# Designing a nanobody against antibiotic biosynthesis monooxygenase

The target is an antibiotic biosynthesis monooxygenase from Alphaproteobacteria.

Target sequence: MTALTIIVEFETHEGREEEFTALIREHARKTLEEEPGCLRFEVIKPIERDGTPIPNKVMVNELYANEAAVTAHENNPRLTRVRAANAPLLKSSRLILARSLSAKTTDQGLTPQQLNASNDD

Starting nanobody, numbered sequentially along the chain: QLQLVESGGGLVQAGGSMRLSCAASGTIILAEMGWHRQAPGKQRELVAKIGLFGTDYDDSVKGRFTISRDNTKNTVYLQMNSLKVEDTAVYYCAALPDPYTDLWYWGQGTQVTVSS

Predicted starting complex, target first:
């Protein structure tokens, strides 16, 4: 099965962004530590064209190995506490489910192993 | 505002079958949809849920109830077979837009009555 990307766009209440960012960064760290099927979990800040941070907006970009990995994430018992802690901080959110259309073999950098192997084909 | 519209409840004899439907407004992906029920004098309890890919059921309904989703819409179905008098309750559709908030949306509920 193809790897799956989950992006969530969050809007925080005014004045609550730093608190939310700290909580979601800890959630990201714990997810990567606990869930072998979570391959990447980035917390990112939307910005304007000139680089100015957009206030009260935070996003996450998550990569999961397959559907079962997403289900395992959904069933992580820690999520109950994460939801409770986030609830007073967030005004709204939107989930986007996606997969990469970029082929890993064409868009992938070389690993040290790949650099040491013949690539004459 | 996300809105949930339930349909399909009513009266059925024990051993019978019934299908509930719930449609969420709009076309955005929801992290979870499902069914909860509340019998008279009891707390609301989860019956079945469907996440982005997986399903889960309360032990009391496993093998009898099946949750499914129209893959192109935010519509879920609960097929209830081999109904028992103990399944009598108000059934509520529920939705959670993302896994990181506790912003649950609820339908108005539909009565399911199983007669002996």
């Amino acid at each position: 099965m193809t790897a799956l990307t989950i992006i969530v766009e969050f809007e925080t209440h005014e004045g609550r962004e730093e608190e939310f960012t700290a909580l979601i960064r800890e959630h990201a760290r714990k997810t990567l530590e606990e869930e072998p099927g979570c391959l990447r979990f980035e917390v990112i800040k939307p910005i304007e064209r000139d680089g100015t941070p957009i206030p009260n907006k935070v996003m996450v970009n998550e990569l999961y190995a397959n559907e079962a990995a997403v289900t395992a994430h959904e069933n992580n018992p820690r999520l109950t506490r994460v939801r409770a802690a986030n609830a007073p901080l967030l005004k709204s959110s939107r989930l986007i489910l996606a997969r990469s259309l970029s082929a890993k073999t064409t868009d992938q950098g070389l690993t040290p192993q790949q650099l040491n192997a013949s690539n004459d084909d | 505002q996300l809105q949930l519209v339930e349909s399909g409840g009513g009266l059925v004899q024990a051993g019978g079958s019934m299908r509930l439907s719930c449609a969420a407004s709009g076309t955005i992906i929801l992290a979870e949809m499902g069914w909860h029920r509340q019998a008279p004098g009891k707390q609301r309890e989860l019956v079945a849920k469907i996440g982005l890919f997986g399903t889960d059921y309360d032990d009391s309904v496993k093998g009898r109830f099946t949750i499914s989703r129209d893959n192109t819409k935010n519509t879920v179905y609960l097929q209830m077979n081999s109904l028992k008098v103990e399944d009598t309750a108000v059934y509520y559709c529920a939705a959670l837009p993302d896994p990181y908030t506790d912003l649950w949306y609820w339908g108005q509920g539909t009565q399911v009555t199983v007669s002996s």

All structures and binding outcomes here are computational predictions, and none has been measured.

1. Problem: The binder's I29, in CDR1, rests against target L95, while the backbone of G54, in CDR2, hydrogen-bonds to target T71. After I29->L and G54->S, does the binder bind more or less avidly? Solution: Far less avidly, the prediction says, so the starting design remains the baseline. No reliable bound arrangement emerges, and neither substitution can be blamed alone.

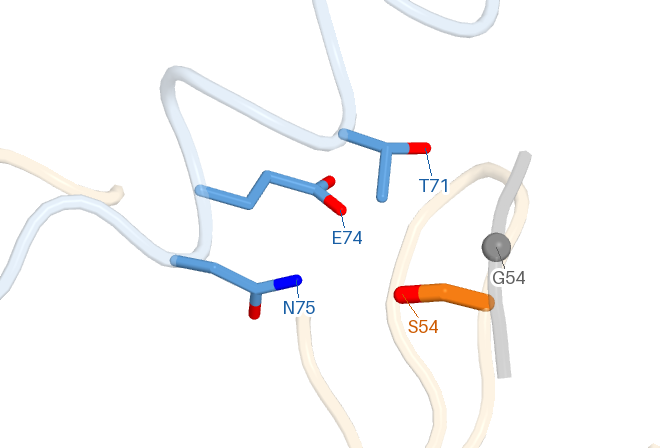
G54->S near target T71, E74 and N75, with the old side chain gray, the new one orange and target residues blue. Each close-up shows one of several predicted models, with close polar atoms joined by dashes; some don't hold up in repeat predictions, and the text doesn't count them.

2. Problem: The same binder positions, touching target L95 and T71 respectively, now receive larger residues. Do I29->F and G54->Q compromise recognition of the target? Solution: Yes, predicted recognition is severely compromised, and the baseline stays. The binder cannot be placed with confidence. Crowding is possible at either position, but there are no contacts to confirm it.

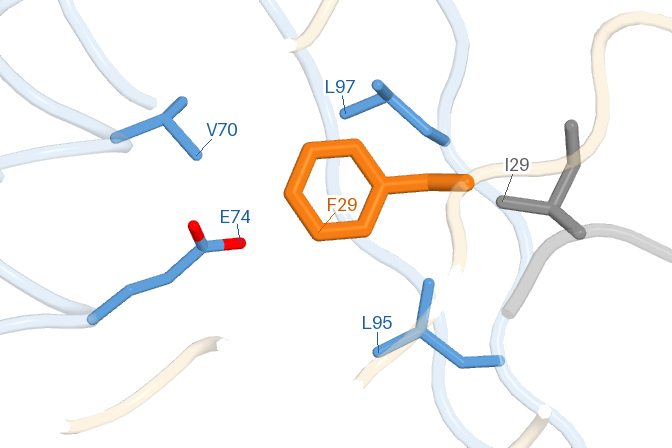
I29->F with target V70, E74, L95 and L97.

3. Problem: The binder's L103, in CDR3, makes no consistent contact with the target. Does L103->N strengthen the binder's hold? Solution: No, modelled binding gets weaker, and the substitution is dropped. N103 also lacks a steady partner. Elsewhere, binder L30 gains contact with target L95 and L97, while binder Y100 stops packing against target H73. The effect may be indirect, through the shape of the loop.

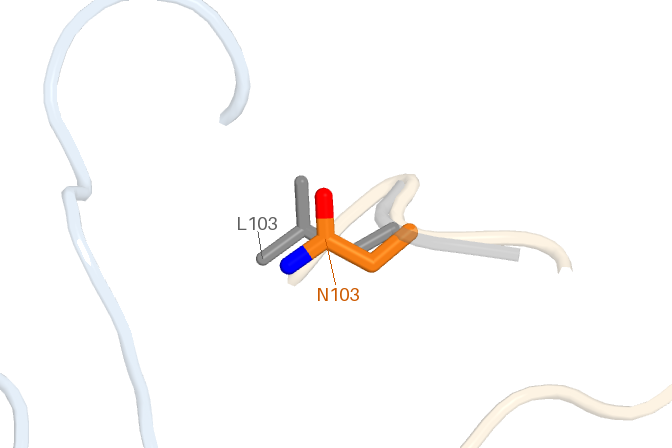
L103->N, with no target residue near enough to draw.

4. Problem: The binder's G54 bonds through its backbone to target T71. Its D98, in CDR3, lies against target V8 and L95 and hydrogen-bonds to target S93. After G54->S and D98->S, is binding more or less avid? Solution: Much less avid, as computed, and the baseline holds. No dependable complex is found. Every variant so far that replaces G54 has fared badly, which suggests that glycine's small size or flexibility matters in this version of CDR2.

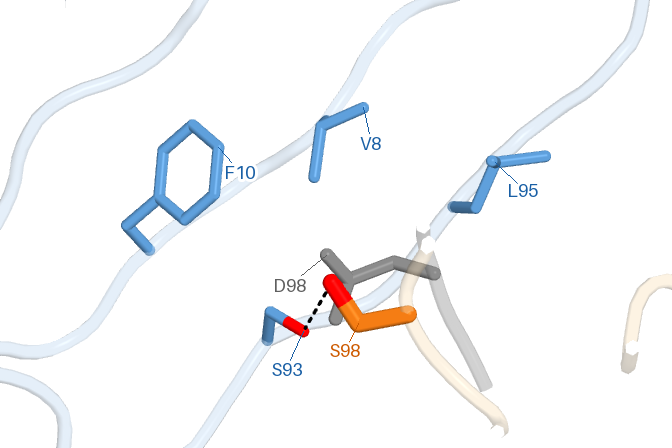
D98->S with target V8, F10, S93 and L95.

5. Problem: The binder's L52, in CDR2, sits against target V70 and E74, and its backbone hydrogen-bonds to that glutamate. Does L52->N compromise recognition? Solution: Yes, recognition is predicted to suffer greatly, so leucine stays. The variant has no convincing placement on the target. Asparagine is close to leucine in size but polar, so the likely loss is hydrophobic contact around target V70.

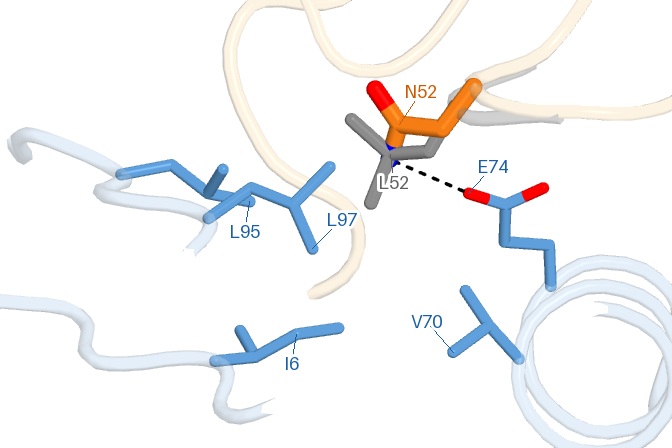
L52->N with target I6, V70, E74, L95 and L97.

6. Problem: In the binder's CDR3, D98 touches target V8, S93 and L95, while L103 has no regular partner. Do D98->S and L103->N together strengthen the hold on the target? Solution: Yes, they strengthen predicted binding, and both enter the baseline. S98 only grazes target S93, and N103 grazes target A87. Binder E32 gains a salt bridge with target R83, and binder L30 meets target L95 and L97. Binder P99 loses its backbone bond to target R83, and binder Y100 its packing against target H73. Since L103->N alone is unfavorable, the gain seems to require D98->S, perhaps because it removes a charge from hydrophobic surroundings.

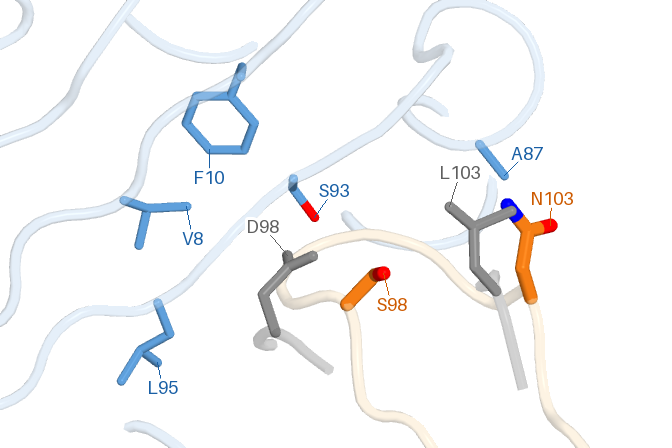
D98->S and L103->N with target V8, F10, A87, S93 and L95.

7. Problem: The binder's F53, in CDR2, nestles among target L4, E67, V70 and L97. After F53->T, does the binder bind more or less avidly? Solution: Far less avidly in the model, so phenylalanine is retained. The binder shifts. T53 still touches target E67 and V70 and forms hydrogen bonds with target E67, T71 and E74, but it no longer packs against target L4 or L97. The new polar bonds apparently cannot replace a ring that spans the gap between helix and strands.

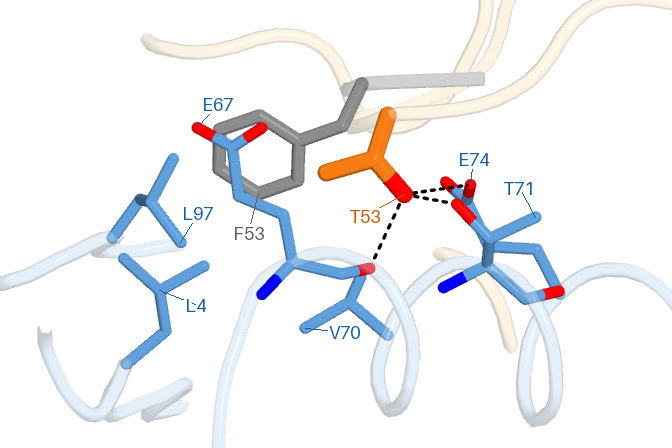
F53->T with target L4, E67, V70, T71, E74 and L97.

8. Problem: In the binder's CDR2, G51 scarcely reaches target E74, and G54 has its backbone bond to target T71. Do G51->R and G54->S compromise recognition? Solution: No, predicted recognition improves, and both are carried forward. R51 lies against target E74, forms a salt bridge with it, and hydrogen-bonds to its backbone and to target N75. S54 only brushes target T71 and E74. Among other adjustments, binder I29 replaces L30 against target L95, and binder S98 bonds to target S93. Arginine is the plausible source of the gain, though it is not tested alone. Serine at 54 is evidently tolerable in this setting.

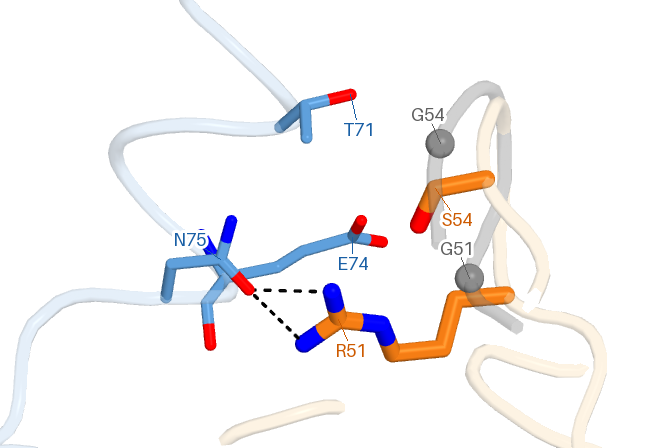
G51->R and G54->S with target T71, E74 and N75.

9. Problem: In the baseline's CDR3, P99 touches target L95 and again bonds through its backbone to target R83. Binder N103 rests on target A87 and bonds to its backbone. Do P99->Y and N103->Q strengthen the hold? Solution: No, computed binding stays roughly where it was, and the baseline is unchanged. Y99 keeps the backbone bond, contacts target I6, H73, E74 and L95, and hydrogen-bonds to that glutamate. Q103 merely skims target K91 and S92. A gain at one position may offset a loss at the other.

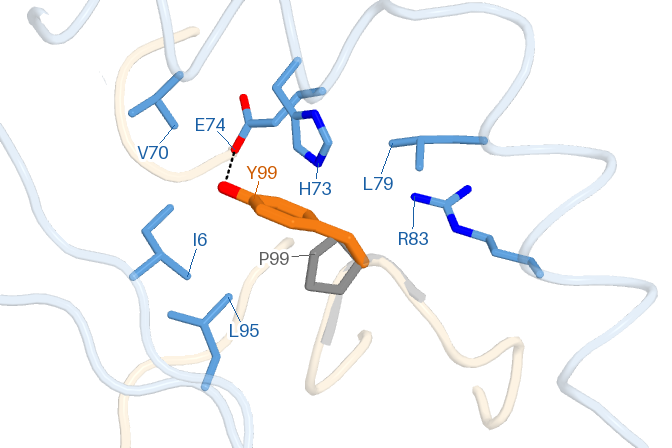
P99->Y with target I6, V70, H73, E74, L79, R83 and L95.

10. Problem: In the binder's CDR3, L96 lightly touches target R83, and T101 makes glancing contact with target R83, A87, L90 and S93. After L96->D and T101->E, is binding more or less avid? Solution: Less avid, by prediction, and neither is kept. D96 forms a salt bridge with target R83, while E101 bonds to target R83 and S93 and leans on target L90. However, binder N103 loses target A87, and binder Y100 loses target I24. Those losses, plus the cost of stripping water from two carboxylates, may outweigh the new bonds.

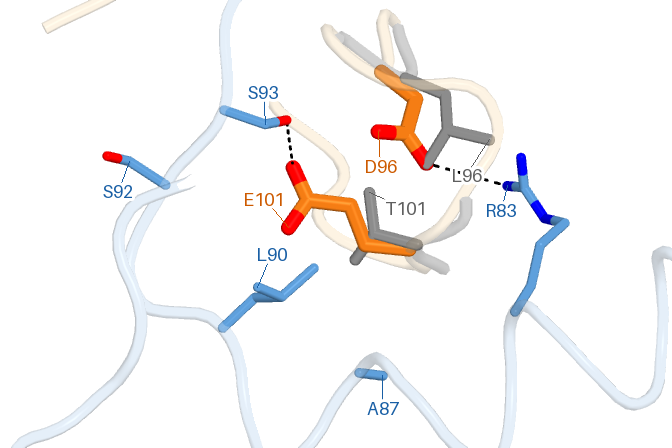
T101->E and L96->D with target R83, A87, L90, S92 and S93.

11. Problem: The binder's S98 hydrogen-bonds to target S93, and the adjacent P99 contacts target R83 and L95. Do S98->N and P99->Q compromise recognition? Solution: Yes, modelled recognition falls sharply, and the baseline stands. N98 keeps the bond to target S93 and reaches target L95. Q99 keeps the backbone bond to target R83 but now lies against target L79. Binder I29 and L52 both leave target L95 as binder L30 moves in. Losing proline's rigidity may contribute, but the contacts do not clearly explain so large a drop.

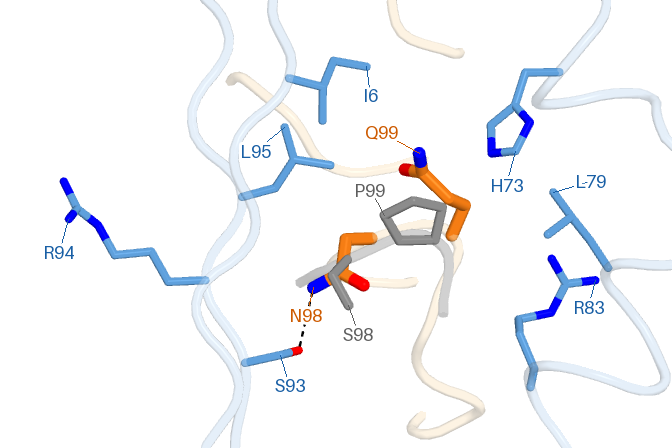
P99->Q and S98->N with target I6, H73, L79, R83, S93, R94 and L95.

12. Problem: The binder's S54 sits at the fringe of target T71 and E74, and its D102, in CDR3, lies against target R83. Do S54->R and D102->N strengthen the hold? Solution: No, binding is expected to be much weaker, and both are discarded. No trustworthy bound structure results. Arginine may crowd CDR2, or neutralizing D102 may remove an attraction to target R83. This round cannot separate the two.

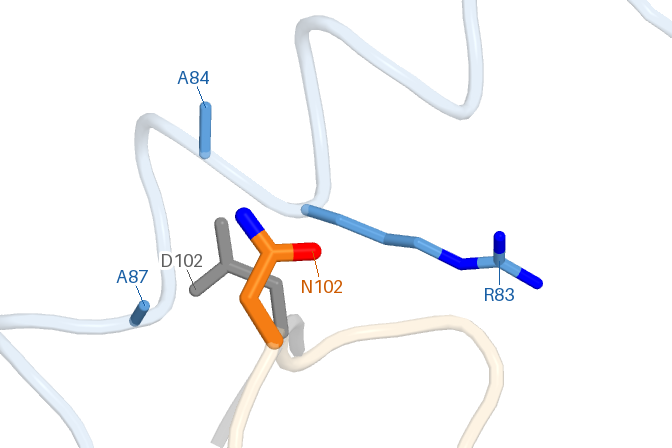
D102->N with target R83, A84 and A87.

13. Problem: The binder's A31, in CDR1, has only faint contact with target E74 and L95, while its P99 meets target R83 and L95. After A31->K and P99->D, does the binder bind more or less avidly? Solution: Far less avidly, the computation suggests, so the baseline stays. K31 packs against target E74 and L95 and forms a salt bridge with the glutamate. D99 forms one with target R83, but also sits near the negative charge of target E74. Binder L52 loses its packing against target L95, and binder Y100 against target H73. Repulsion and disturbed packing may cost more than the salt bridges return.

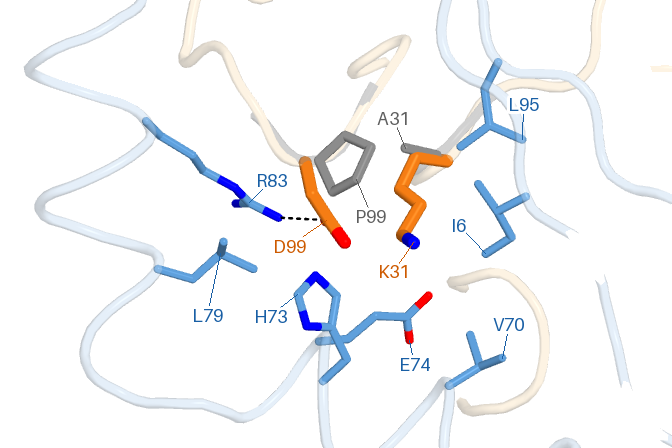
P99->D and A31->K with target I6, V70, H73, E74, L79, R83 and L95.

14. Problem: The binder's I28, in CDR1, has no lasting contact with the target. Does I28->G compromise recognition? Solution: No, recognition is predicted to improve, and G28 joins the baseline. Glycine makes no steady contact either, so the contacts do not explain the gain. It may let CDR1 settle into a more comfortable shape.

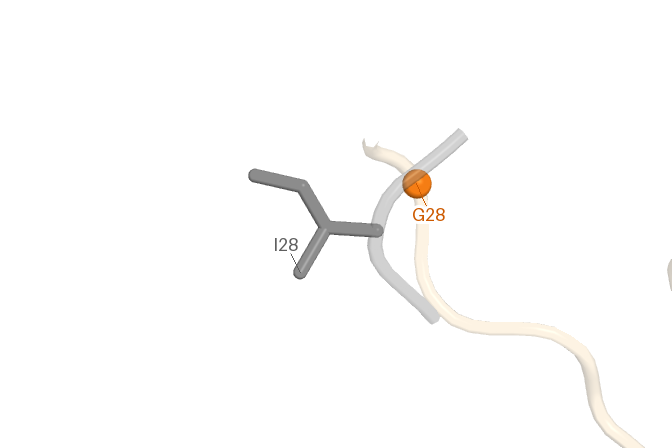
I28->G, with no target residue close enough to show.

15. Problem: The binder's L52 touches target V70 and L95 and bonds through its backbone to target E74. Its Y100, in CDR3, is surrounded by target V8, F10, H27, F41, E62, H73 and L79, with hydrogen bonds to target E62, H73 and N86. Do L52->D and Y100->V strengthen the hold? Solution: No, predicted binding gets far weaker, and neither is adopted. The binder finds no well-defined position. Valine probably cannot fill the tyrosine's pocket, and aspartate puts a charge on a hydrophobic patch beside target E74. Either could be enough.

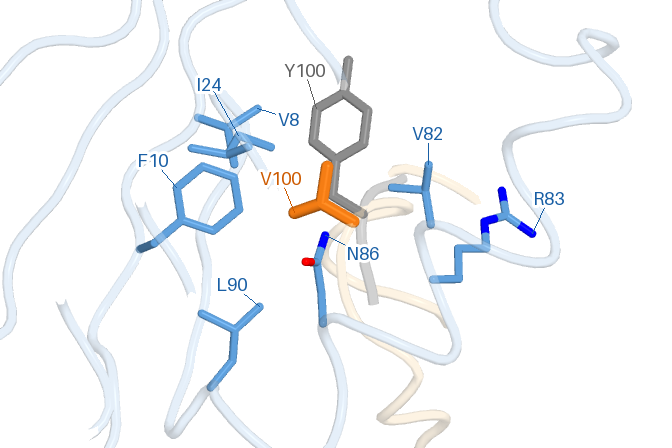
Y100->V, laid onto the baseline's pose, with target V8, F10, I24, V82, R83, N86 and L90.

16. Problem: The binder's L52 contacts target V70, E74 and L95, and its S98 bonds to target S93. Do L52->V and S98->Y compromise recognition? Solution: Yes, computed recognition is badly compromised, and the baseline remains. With no credible complex to inspect, the cause is uncertain. Valine may be too short at 52, or tyrosine too bulky against the target's strands at 98.

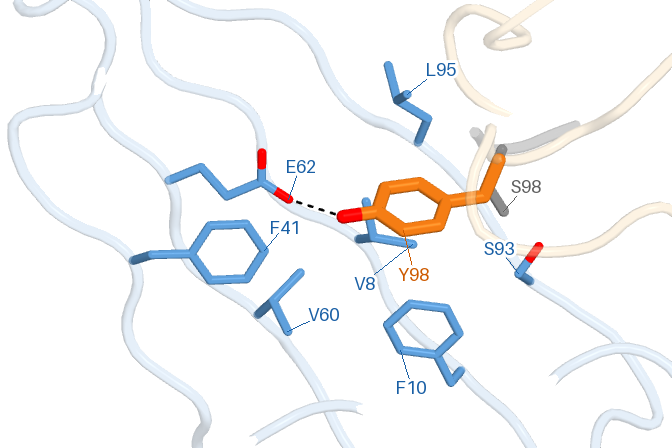
S98->Y with target V8, F10, F41, V60, E62, S93 and L95.

The best design overall carries I28->G, G51->R, G54->S, D98->S and L103->N. It is predicted to bind far better than the start, with a confidently modelled interface.

Final sequence: QLQLVESGGGLVQAGGSMRLSCAASGTGILAEMGWHRQAPGKQRELVAKIRLFSTDYDDSVKGRFTISRDNTKNTVYLQMNSLKVEDTAVYYCAALPSPYTDNWYWGQGTQVTVSS

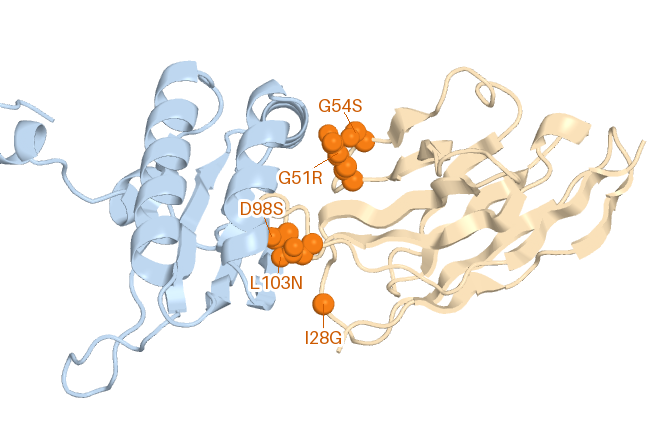
The whole final complex, with the target pale blue, the binder pale orange and the side chains that differ from the start as orange spheres.

For this target, the predictions favor hydrophobic and aromatic anchors edged with polar bonds. Binder Y100 fills the pocket lined by target V8, F10, F41 and L79 and bonds to target E62 and H73, although its contribution is never isolated. Binder L52 and F53 cover the patch formed by target L4, V70, L95 and L97, with I29 alongside. The evidence is clearest at 52 and 53, where a single polar substitution sharply weakens predicted binding.

Around these anchors, the favored binder has arginine at 51 facing target E74 and N75, despite the nearby positive charge of target R83. It has a small, neutral serine at 98 for target S93, aspartate at 102 against target R83, and asparagine at 103 for target A87, the last favored only in company with S98. Glycine suits position 28. Proline suits 99, where tyrosine may also be tolerated.

The predictions disfavor small polar replacements for the anchors. They also disfavor variants with long side chains at binder position 54, tyrosine at 98, or glutamine or aspartate at 99, though each was tried only with a second substitution. Added hydrogen bonds and salt bridges do not reliably pay for the packing they displace.